Mutating a minibinder against a Leptotrichia FHA domain

The surface covered by the binder was a patch of strands and loops, rich in aromatic side chains, on an FHA domain-containing protein from Leptotrichia. Against it lay a strand and a helix of the 94-residue minibinder, with a few outlying contacts. Every structure and outcome here was computed, and none was measured.

The target sequence: MVGWLVCIAGAEKGKDFKIVSERNFLGRGEGMDIRIEGDMNISRKNHCSISYNPKNREFYITPGDANGLIYLSDEAVYNTRQLQSFDTLEIGESKFVFVEFCGQNFDWSKDKTKES

The starting binder: HPPADLRVLRAEARPIGPPYYDRHGRRVRPYLFRLEVELPDGRRVVHEEEVEVERVSERLVRQMAEAVLMAEYGVSHREARALVAEAGEIRAIN

In silico complex, binder last:
């Protein structure tokens, strides 16, 4: 688990969703890594995806095949965009906050290789 | 829901099991995150979440508390940070 996607508005409000290393596919259908069940404006499969690159410790959002646009901090996402911790995402009718547990702001190598 | 009437009494993460390797080969440990909040009417509410991370820190505990406050009480991130800044206790236990 490398981060959270936390629903702050919409049908899943109050729920958090685990983000794991590499690709996390978001949709309302069975088998999605991040499954949002109560929003019919979210595509069943691959509405978007959230990725964590363990080599550079960066997070990205990539739009999928959904008809509806997704918004990152009120800006429409047409292509892969980098996520920053506490960025807000609007997906379907739902709003989320993204939280990083692993990233440039949480340098785990600091605890293994660096002085205090 | 007026955010100024909420108080964070404590936020804590503590281990609830031994470390293990996840499906991606990362060494992680299960932690219980616990957030205790006093509501405007004086009631105390506890929010708990299980997370799998390599380590916890006070910074991570603060961020988890901020996210839960935004999700459960509809406060902005700025408001959540202000509430957590006034928390009675912040603990990260490895």
């Amino acid at each position: 688990m490398v981060g959270w996607l936390v629903c702050i508005a919409g049908a899943e409000k109050g729920k958090d969703f685990k983000i794991v290393s590499e690709r996390n596919f978001l949709g309302r259908g069975e088998g999605m890594d991040i499954r949002i069940e109560g929003d019919m404006n979210i595509s069943r499969k691959n509405h978007c995806s959230i990725s964590y690159n363990p080599k550079n410790r960066e997070f990205y959002i990539t739009p999928g095949d959904a008809n509806g646009l997704i918004y990152l901090s009120d800006e429409a996402v047409y292509n892969t965009r980098q996520l920053q911790s506490f960025d807000t995402l609007e997906i379907g009718e739902s709003k989320f906050v993204f939280v990083e547990f692993c990233g440039q702001n949480f340098d785990w190598s600091k605890d293994k290789t660096k002085e205090s | 829901h007026p955010p100024a009437d909420l108080r964070v009494l404590r936020a804590e993460a503590r281990p609830i099991g031994p470390p293990y390797y996840d499906r991606h080969g990362r060494r992680v440990r299960p932690y219980l995150f616990r957030l205790e909040v006093e509501l405007p009417d004086g009631r105390r509410v506890v929010h708990e979440e299980e997370v799998e991370v390599e380590r916890v820190s006070e910074r991570l505990v603060r961020q988890m508390a901020e996210a839960v406050l935004m999700a459960e009480y509809g406060v902005s991130h700025r408001e959540a940070r202000a509430l957590v800044a006034e928390a009675g206790e912040i603990r990260a236990i490895n």

Each variant was built on the best design so far, the incumbent, and compared with it. All mutations were in the binder.

1. We began with V51M, on the binder's interface strand, where valine rested against the target's Met1, Trp4 and Phe101. The variant was predicted to bind far less tightly than the incumbent. Methionine made no lasting contact, which suggested that a long, flexible chain could not replace a compact, branched one here.

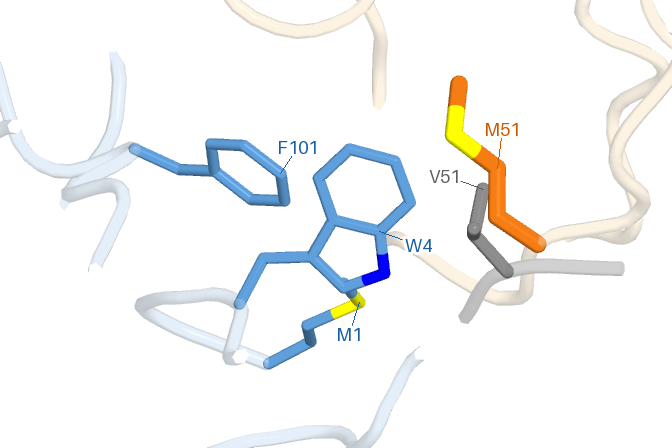
V51M beside the target's Met1, Trp4 and Phe101, with the old side chain gray, the new one orange and target residues blue. Throughout, dashed lines are the polar contacts of just the one model drawn; only those that persist from model to model count as bonds in the text.

2. Next came L35F/V51I/L60Q/Q63L. Leu35 had no regular target contact, Val51 sat as before, and on the first helix Leu60 touched the target's Phe101 and Phe106, and Gln63 its Phe86. Here the mutations sharply lowered predicted binding. No reliable complex emerged. Putting polar glutamine against aromatic rings may have hurt, but any of the four could have contributed.

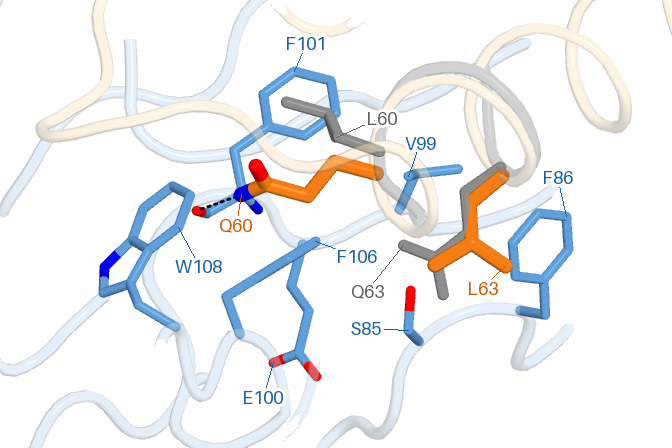
Q63L and L60Q near the target's Phe86, Phe101 and Phe106.

3. The binder was altered by E49Y/M70E/H77R. Glu49 lay on the target's Trp4, near the like charge of its Asp16; Met70 touched its Phe86 and Val97, and His77 its Phe86. The modeled grip was greatly loosened, and the binder's placement became uncertain. A charge replacing Met70 on a hydrophobic patch was one plausible cause.

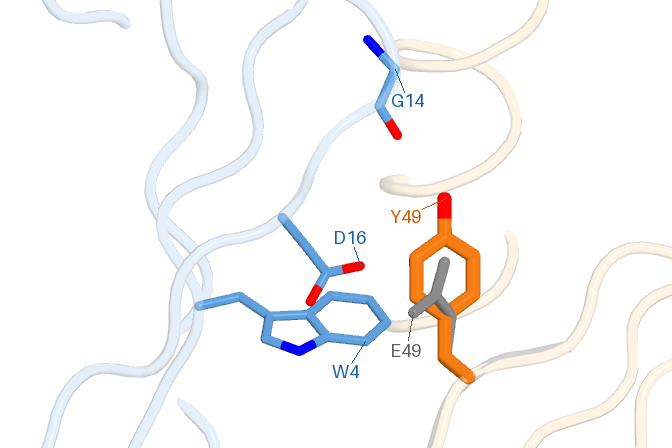
E49Y, overlaid on the earlier design's pose, with the target's Trp4, Gly14 and Asp16.

4. Q63R changed only the helix glutamine that leaned on the target's Phe86. Binding was expected to fall well below the incumbent's. With no dependable pose to inspect, I could only infer that a bulky, positively charged group suited this spot poorly.

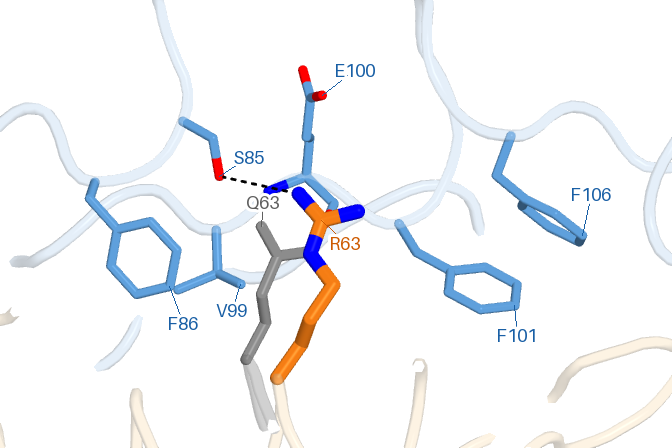
Q63R near the target's Phe86, Val99 and Glu100.

5. We then looked at D22Q, on the binder's second strand, where aspartate just grazed the target's Met1. In the model it appeared to impair binding. Glutamine grazed Met1 too, while the binder's His24 and Ala71 newly reached the target's Glu22 and Gly14, respectively. These contacts did not explain the decline.

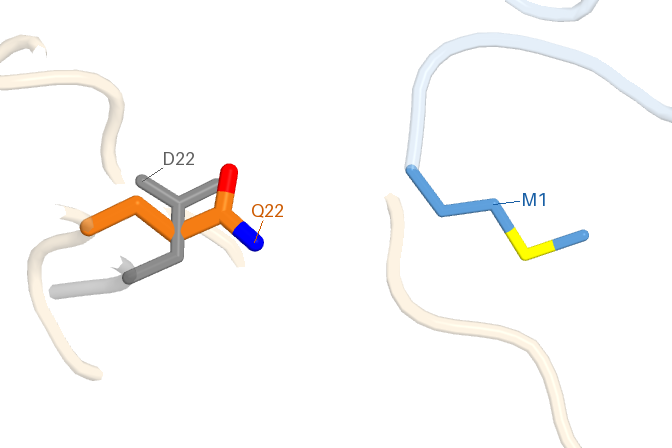
D22Q beside the target's Met1.

6. Q63D returned to the glutamine against the target's Phe86. This variant was predicted to bind more tightly, and it became the incumbent. Aspartate still touched Phe86. The binder's Ala71 gained a backbone hydrogen bond to the target's Lys13, while its Arg59 lost one to the backbone of the target's Asn105. The helix may have settled differently, though the reason for the gain was unclear.

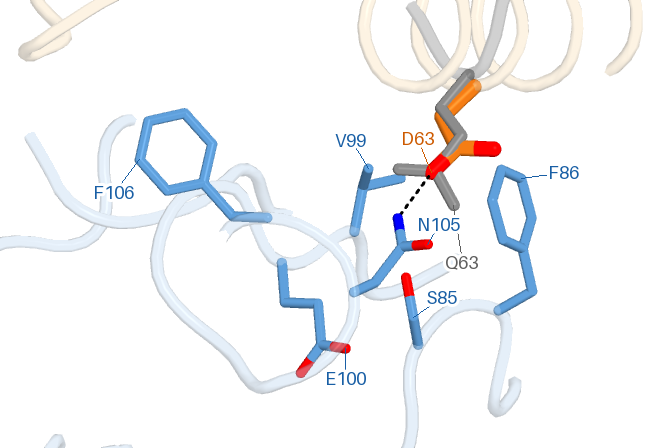
Q63D near the target's Phe86, Val99 and Asn105.

7. In D5G/R43E/E49Y, Asp5 and Arg43 had no lasting target contact, while Glu49 lay on the target's Trp4 near its Asp16. Here the mutations raised predicted binding, and all three were carried forward. Positions 5 and 43 stayed out of contact. Tyrosine lay against both Trp4 and Asp16 and hydrogen-bonded to the target's Gly14 backbone, and the binder's Ala71 traded its bond to Lys13 for contact with the target's Ile8. Replacing a repelled charge with a hydrogen-bonding ring probably helped, although it was never tested alone. This also cast suspicion on the other two mutations of variant 3.

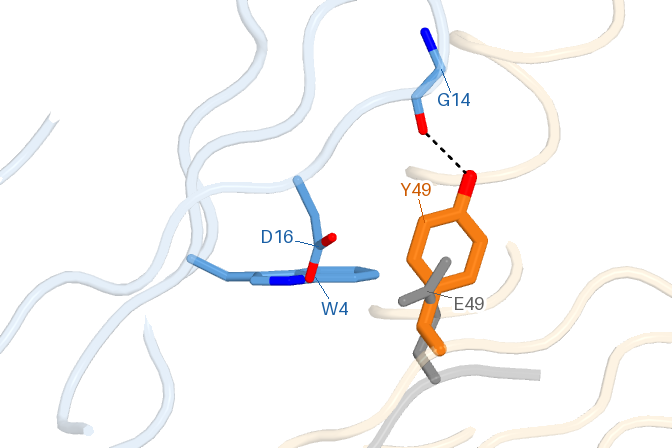
E49Y with the target's Trp4, Gly14 and Asp16.

8. The binder was altered by E66L, at a helix glutamate touching the target's Phe86. Its predicted grip stayed about as it was, so the incumbent remained. Leucine also touched Phe86, but the binder's Met70 lost that ring, while its Arg26 met the target's Val2. The gains and losses may have canceled.

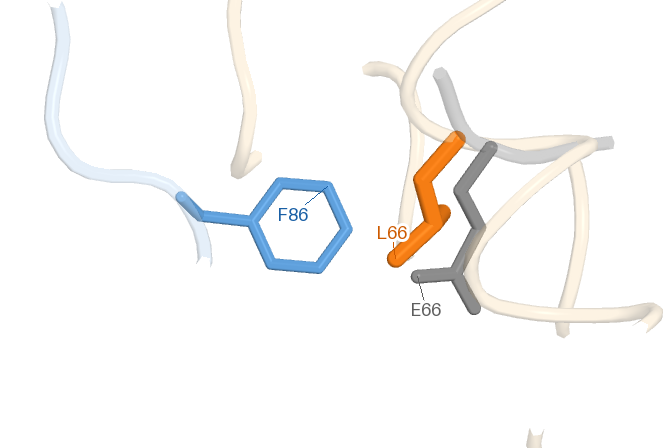
E66L against the target's Phe86.

9. Then came R26L/Y49L/R59M. Arg26 brushed the target's Val2, Ser21, Tyr52 and Pro54; Tyr49 engaged its Trp4, Asp16 and Gly14; Arg59 had no stable contact. Binding was expected to decrease steeply. Leu26 skimmed only Val2 and Ser21, and Met59 reached the target's Phe106 and Ser109. Leu49 kept Trp4 alone, and the binder's Ala71 left Ile8. Losing tyrosine's reach and hydrogen bond was a likely contributor.

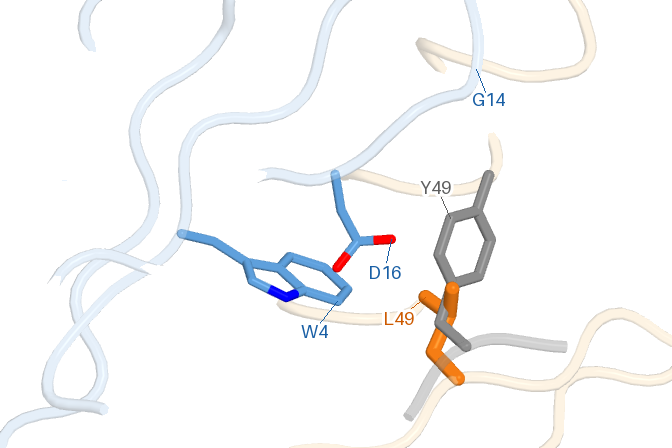
Y49L with the target's Trp4, Gly14 and Asp16.

10. E52Q/E66Q/V68L/A71R involved both strand and helix. Glu52 made a backbone hydrogen bond with the target's Met1 and a salt bridge with its Lys18. Glu66, Val68 and Ala71 touched the target's Phe86, Trp4 and Ile8, respectively. In the model, the set appeared to impair binding severely, leaving no trustworthy pose. Removing the salt bridge or crowding the helix face could each have been responsible.

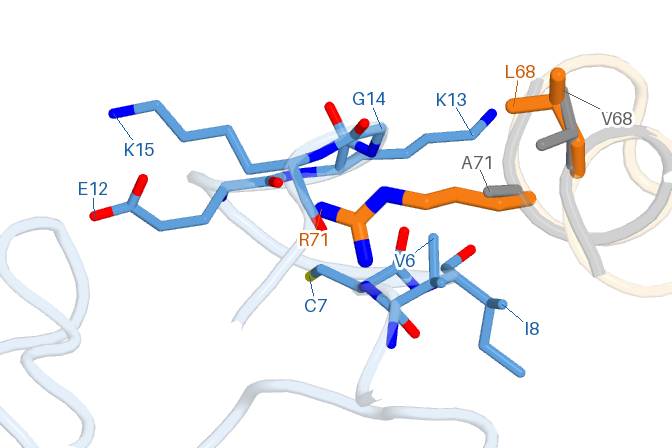
A71R and V68L, overlaid on the earlier design's pose, near the target's Val6, Ile8, Lys13 and Gly14.

11. In H24R/Y49R/V51I/H77R, His24 had touched the target's Ser21 and Glu22, Tyr49 its Trp4, Asp16 and Gly14, Val51 its Met1 and Phe101, and His77 its Phe86. The variant was predicted to bind less tightly. Yet Arg24 formed a salt bridge with the target's Asp33, met its Val20 and hydrogen-bonded to its Arg23 backbone. Arg49 formed a salt bridge with Asp16 while retaining Trp4 and the Gly14 bond. Ile51 and Arg77 kept their partners, though the binder's Ala71 lost Ile8. New salt bridges thus did not guarantee a better prediction, perhaps because exposed charges give up favorable hydration to pair.

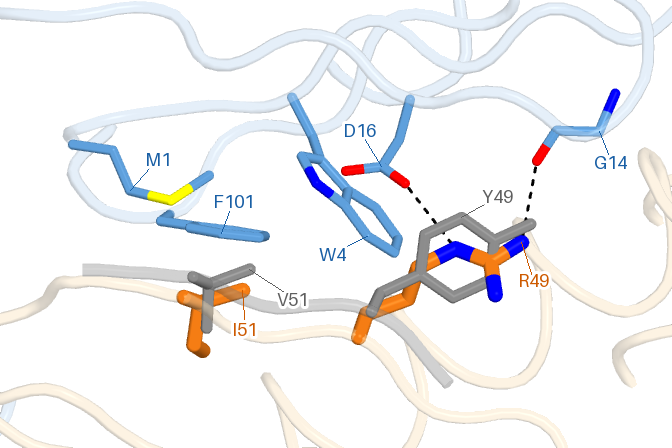
Y49R and V51I with the target's Met1, Trp4, Gly14, Asp16 and Phe101.

12. D63M replaced the helix aspartate lying on the target's Phe86. Here the mutation kept predicted binding roughly steady and was not adopted. Methionine touched Phe86 and also the target's Val99. Apparently this position did not require a negative charge, and length alone could not account for the result with arginine.

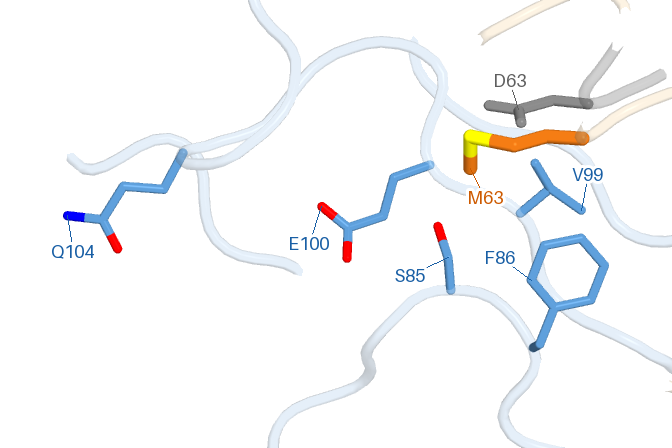
D63M near the target's Phe86 and Val99.

13. The binder was altered by E52L/A67F/A71Y/E72N. Glu52 held the target's Met1 and Lys18, Ala67 sat on its Trp4, Ala71 on its Ile8, and Glu72 grazed its Gly14. The modeled grip was drastically loosened, with no convincing docked arrangement. Rings may not have fitted where alanines let the helix lie close, but the group that paired with Lys18 was gone as well.

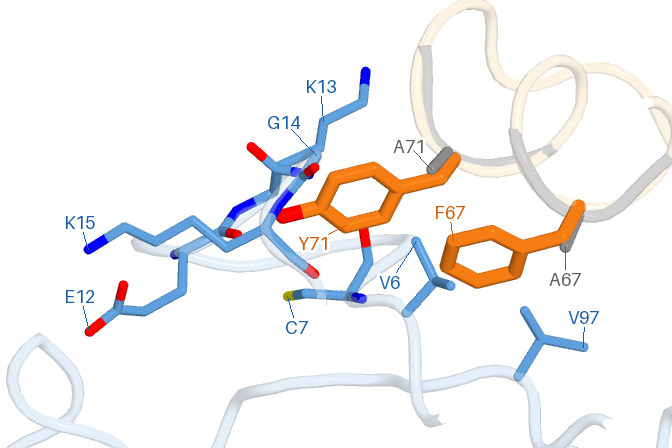
A67F and A71Y, overlaid on the earlier design's pose, near the target's Val6, Lys13, Gly14 and Val97.

14. With Y49S/R59I/H77F we changed the tyrosine on the target's Trp4, Asp16 and Gly14, an arginine without a regular partner, and the histidine on the target's Phe86. Binding was expected to drop far below the incumbent's. The complex could not be placed reliably. Serine was presumably too short to stand in for tyrosine, though the effects were not separated.

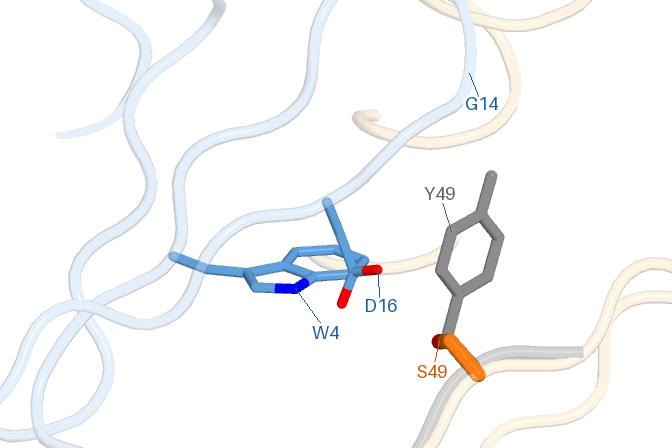
Y49S, overlaid on the earlier design's pose, with the target's Trp4, Gly14 and Asp16.

15. H77F was then modeled alone, at the second-helix histidine touching the target's Phe86. It appeared to impair predicted binding greatly, again without a dependable pose, so it could have sufficed to explain variant 14. Since arginine had kept this contact in variant 11, the position may have needed a polar side chain.

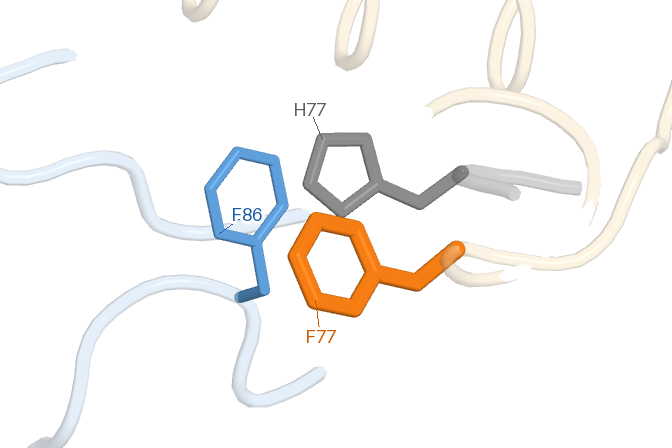
H77F beside the target's Phe86.

16. R26K/D63N/E66D made three conservative changes. Arg26 brushed the target around Val2 and Ser21, and Asp63 and Glu66 both touched its Phe86. The variant was predicted to bind much less tightly. Lys26 had no persistent contact, while Asn63 and Asp66 stayed on Phe86. So small a change in contacts did not explain so large a loss.

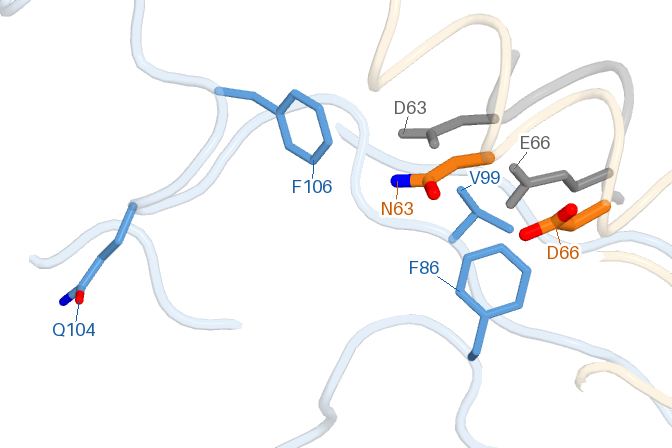
D63N and E66D near the target's Phe86 and Val99.

17. In E50Q/E52M/R59N/A67E, Glu50 had skimmed the target's Asp16 and Lys18, Glu52 had held its Met1 and Lys18, Arg59 had no fixed partner, and Ala67 had sat on the target's Trp4. Here the mutations lowered computed binding heavily, and no pose was credible. Burying a charge beside Trp4 was a plausible cause, as was removing both acids near Lys18.

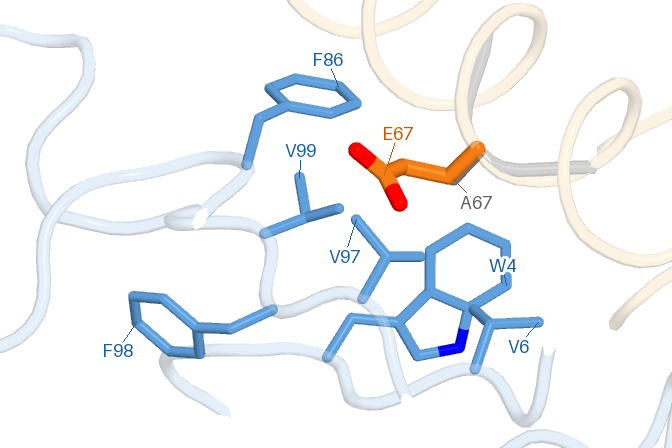
A67E, overlaid on the earlier design's pose, near the target's Trp4, Val6, Phe86 and Val97.

18. The binder was altered by R26M/E50R/D63Y/A71W. Arg26 and Glu50 lightly touched the target around Val2 and Lys18, respectively; Asp63 lay on its Phe86 and Ala71 on its Ile8. The predicted grip was very much loosened, and the binder's position was left unresolved. Tryptophan may have crowded the helix off the surface, or arginine may have been repelled by Lys18.

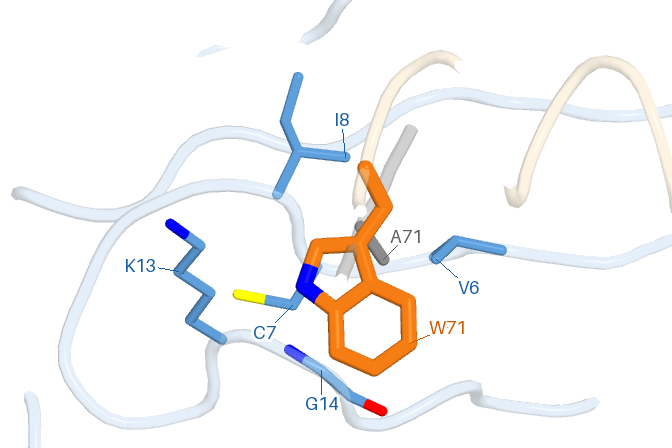
A71W near the target's Val6, Ile8, Lys13 and Gly14.

19. In E12V/H24S/S57N/L60I, Glu12 and Ser57 had no lasting target contact, His24 touched the target's Ser21 and Glu22, and Leu60 its Phe101. Binding was expected to increase, and this variant became the incumbent. Val12 stayed out of contact, Ser24 kept Ser21, Asn57 grazed the target's Phe106, and Ile60 kept Phe101. The binder's unchanged Arg23 now reached the target's Val20 and Asp33 and hydrogen-bonded to its Asn24. A smaller neighbor may have let that arginine approach, but no mutation could be credited individually.

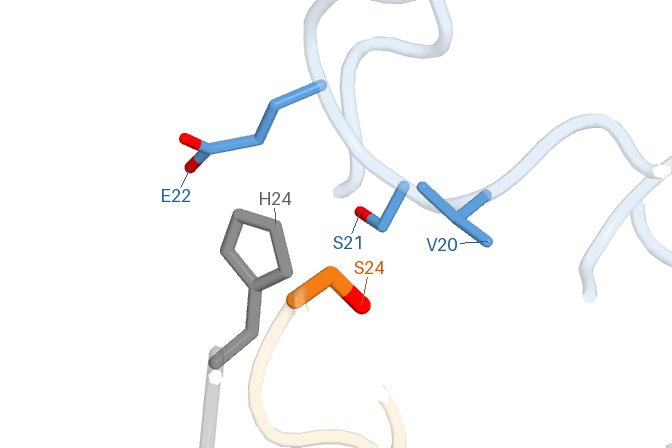
H24S near the target's Val20, Ser21 and Glu22.

That last variant was the best overall. It carried D5G/E12V/H24S/R43E/E49Y/S57N/L60I/Q63D, had a confidently modeled interface, and was predicted to bind far better than the starting design.

The final binder: HPPAGLRVLRAVARPIGPPYYDRSGRRVRPYLFRLEVELPDGERVVHEYEVEVERVNERIVRDMAEAVLMAEYGVSHREARALVAEAGEIRAIN

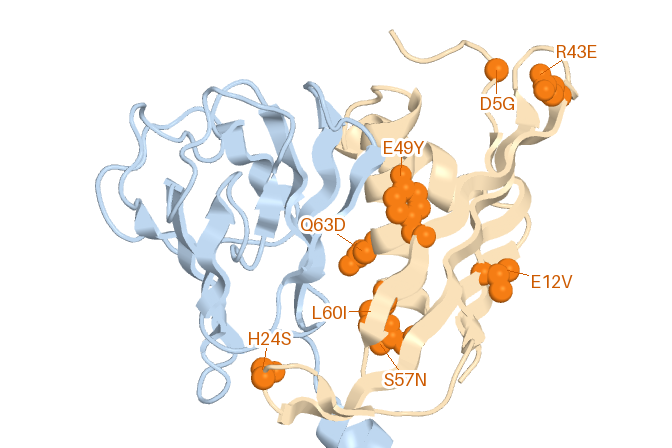
The whole final complex, with the target pale blue, the binder pale orange and side chains that differ from the start as orange spheres.

So what did this target want? The predictions favored close, mostly nonpolar packing on its Trp4, Phe101 and Phe86. The binder's Val51, Met64, Ala67 and Val68 covered Trp4; its Val53, Ile60 and Met64 covered Phe101; and its Met70 spanned Ile8, Phe86 and Val97. Around Phe86, aspartate or methionine suited binder position 63, glutamate or leucine suited 66, and histidine was preferred at 77.

At the edges, the favored design used tyrosine at binder position 49 to cover Trp4 and bond to the target's Gly14. Salt bridges joined the binder's Glu52, Arg23 and Arg55 to the target's Lys18, Asp33 and Glu115, respectively, and the binder's Arg59 bonded to the backbone of the target's Glu100 and Phe101.

The clearest things to avoid, each tested singly, were methionine at binder position 51, arginine at 63, phenylalanine at 77 and, less severely, glutamine at 22. With less certainty, because the mutations came in groups, the predictions favored keeping the tyrosine at 49 and the glutamate at 52, leaving position 70 nonpolar, and keeping the alanines at 67 and 71 small.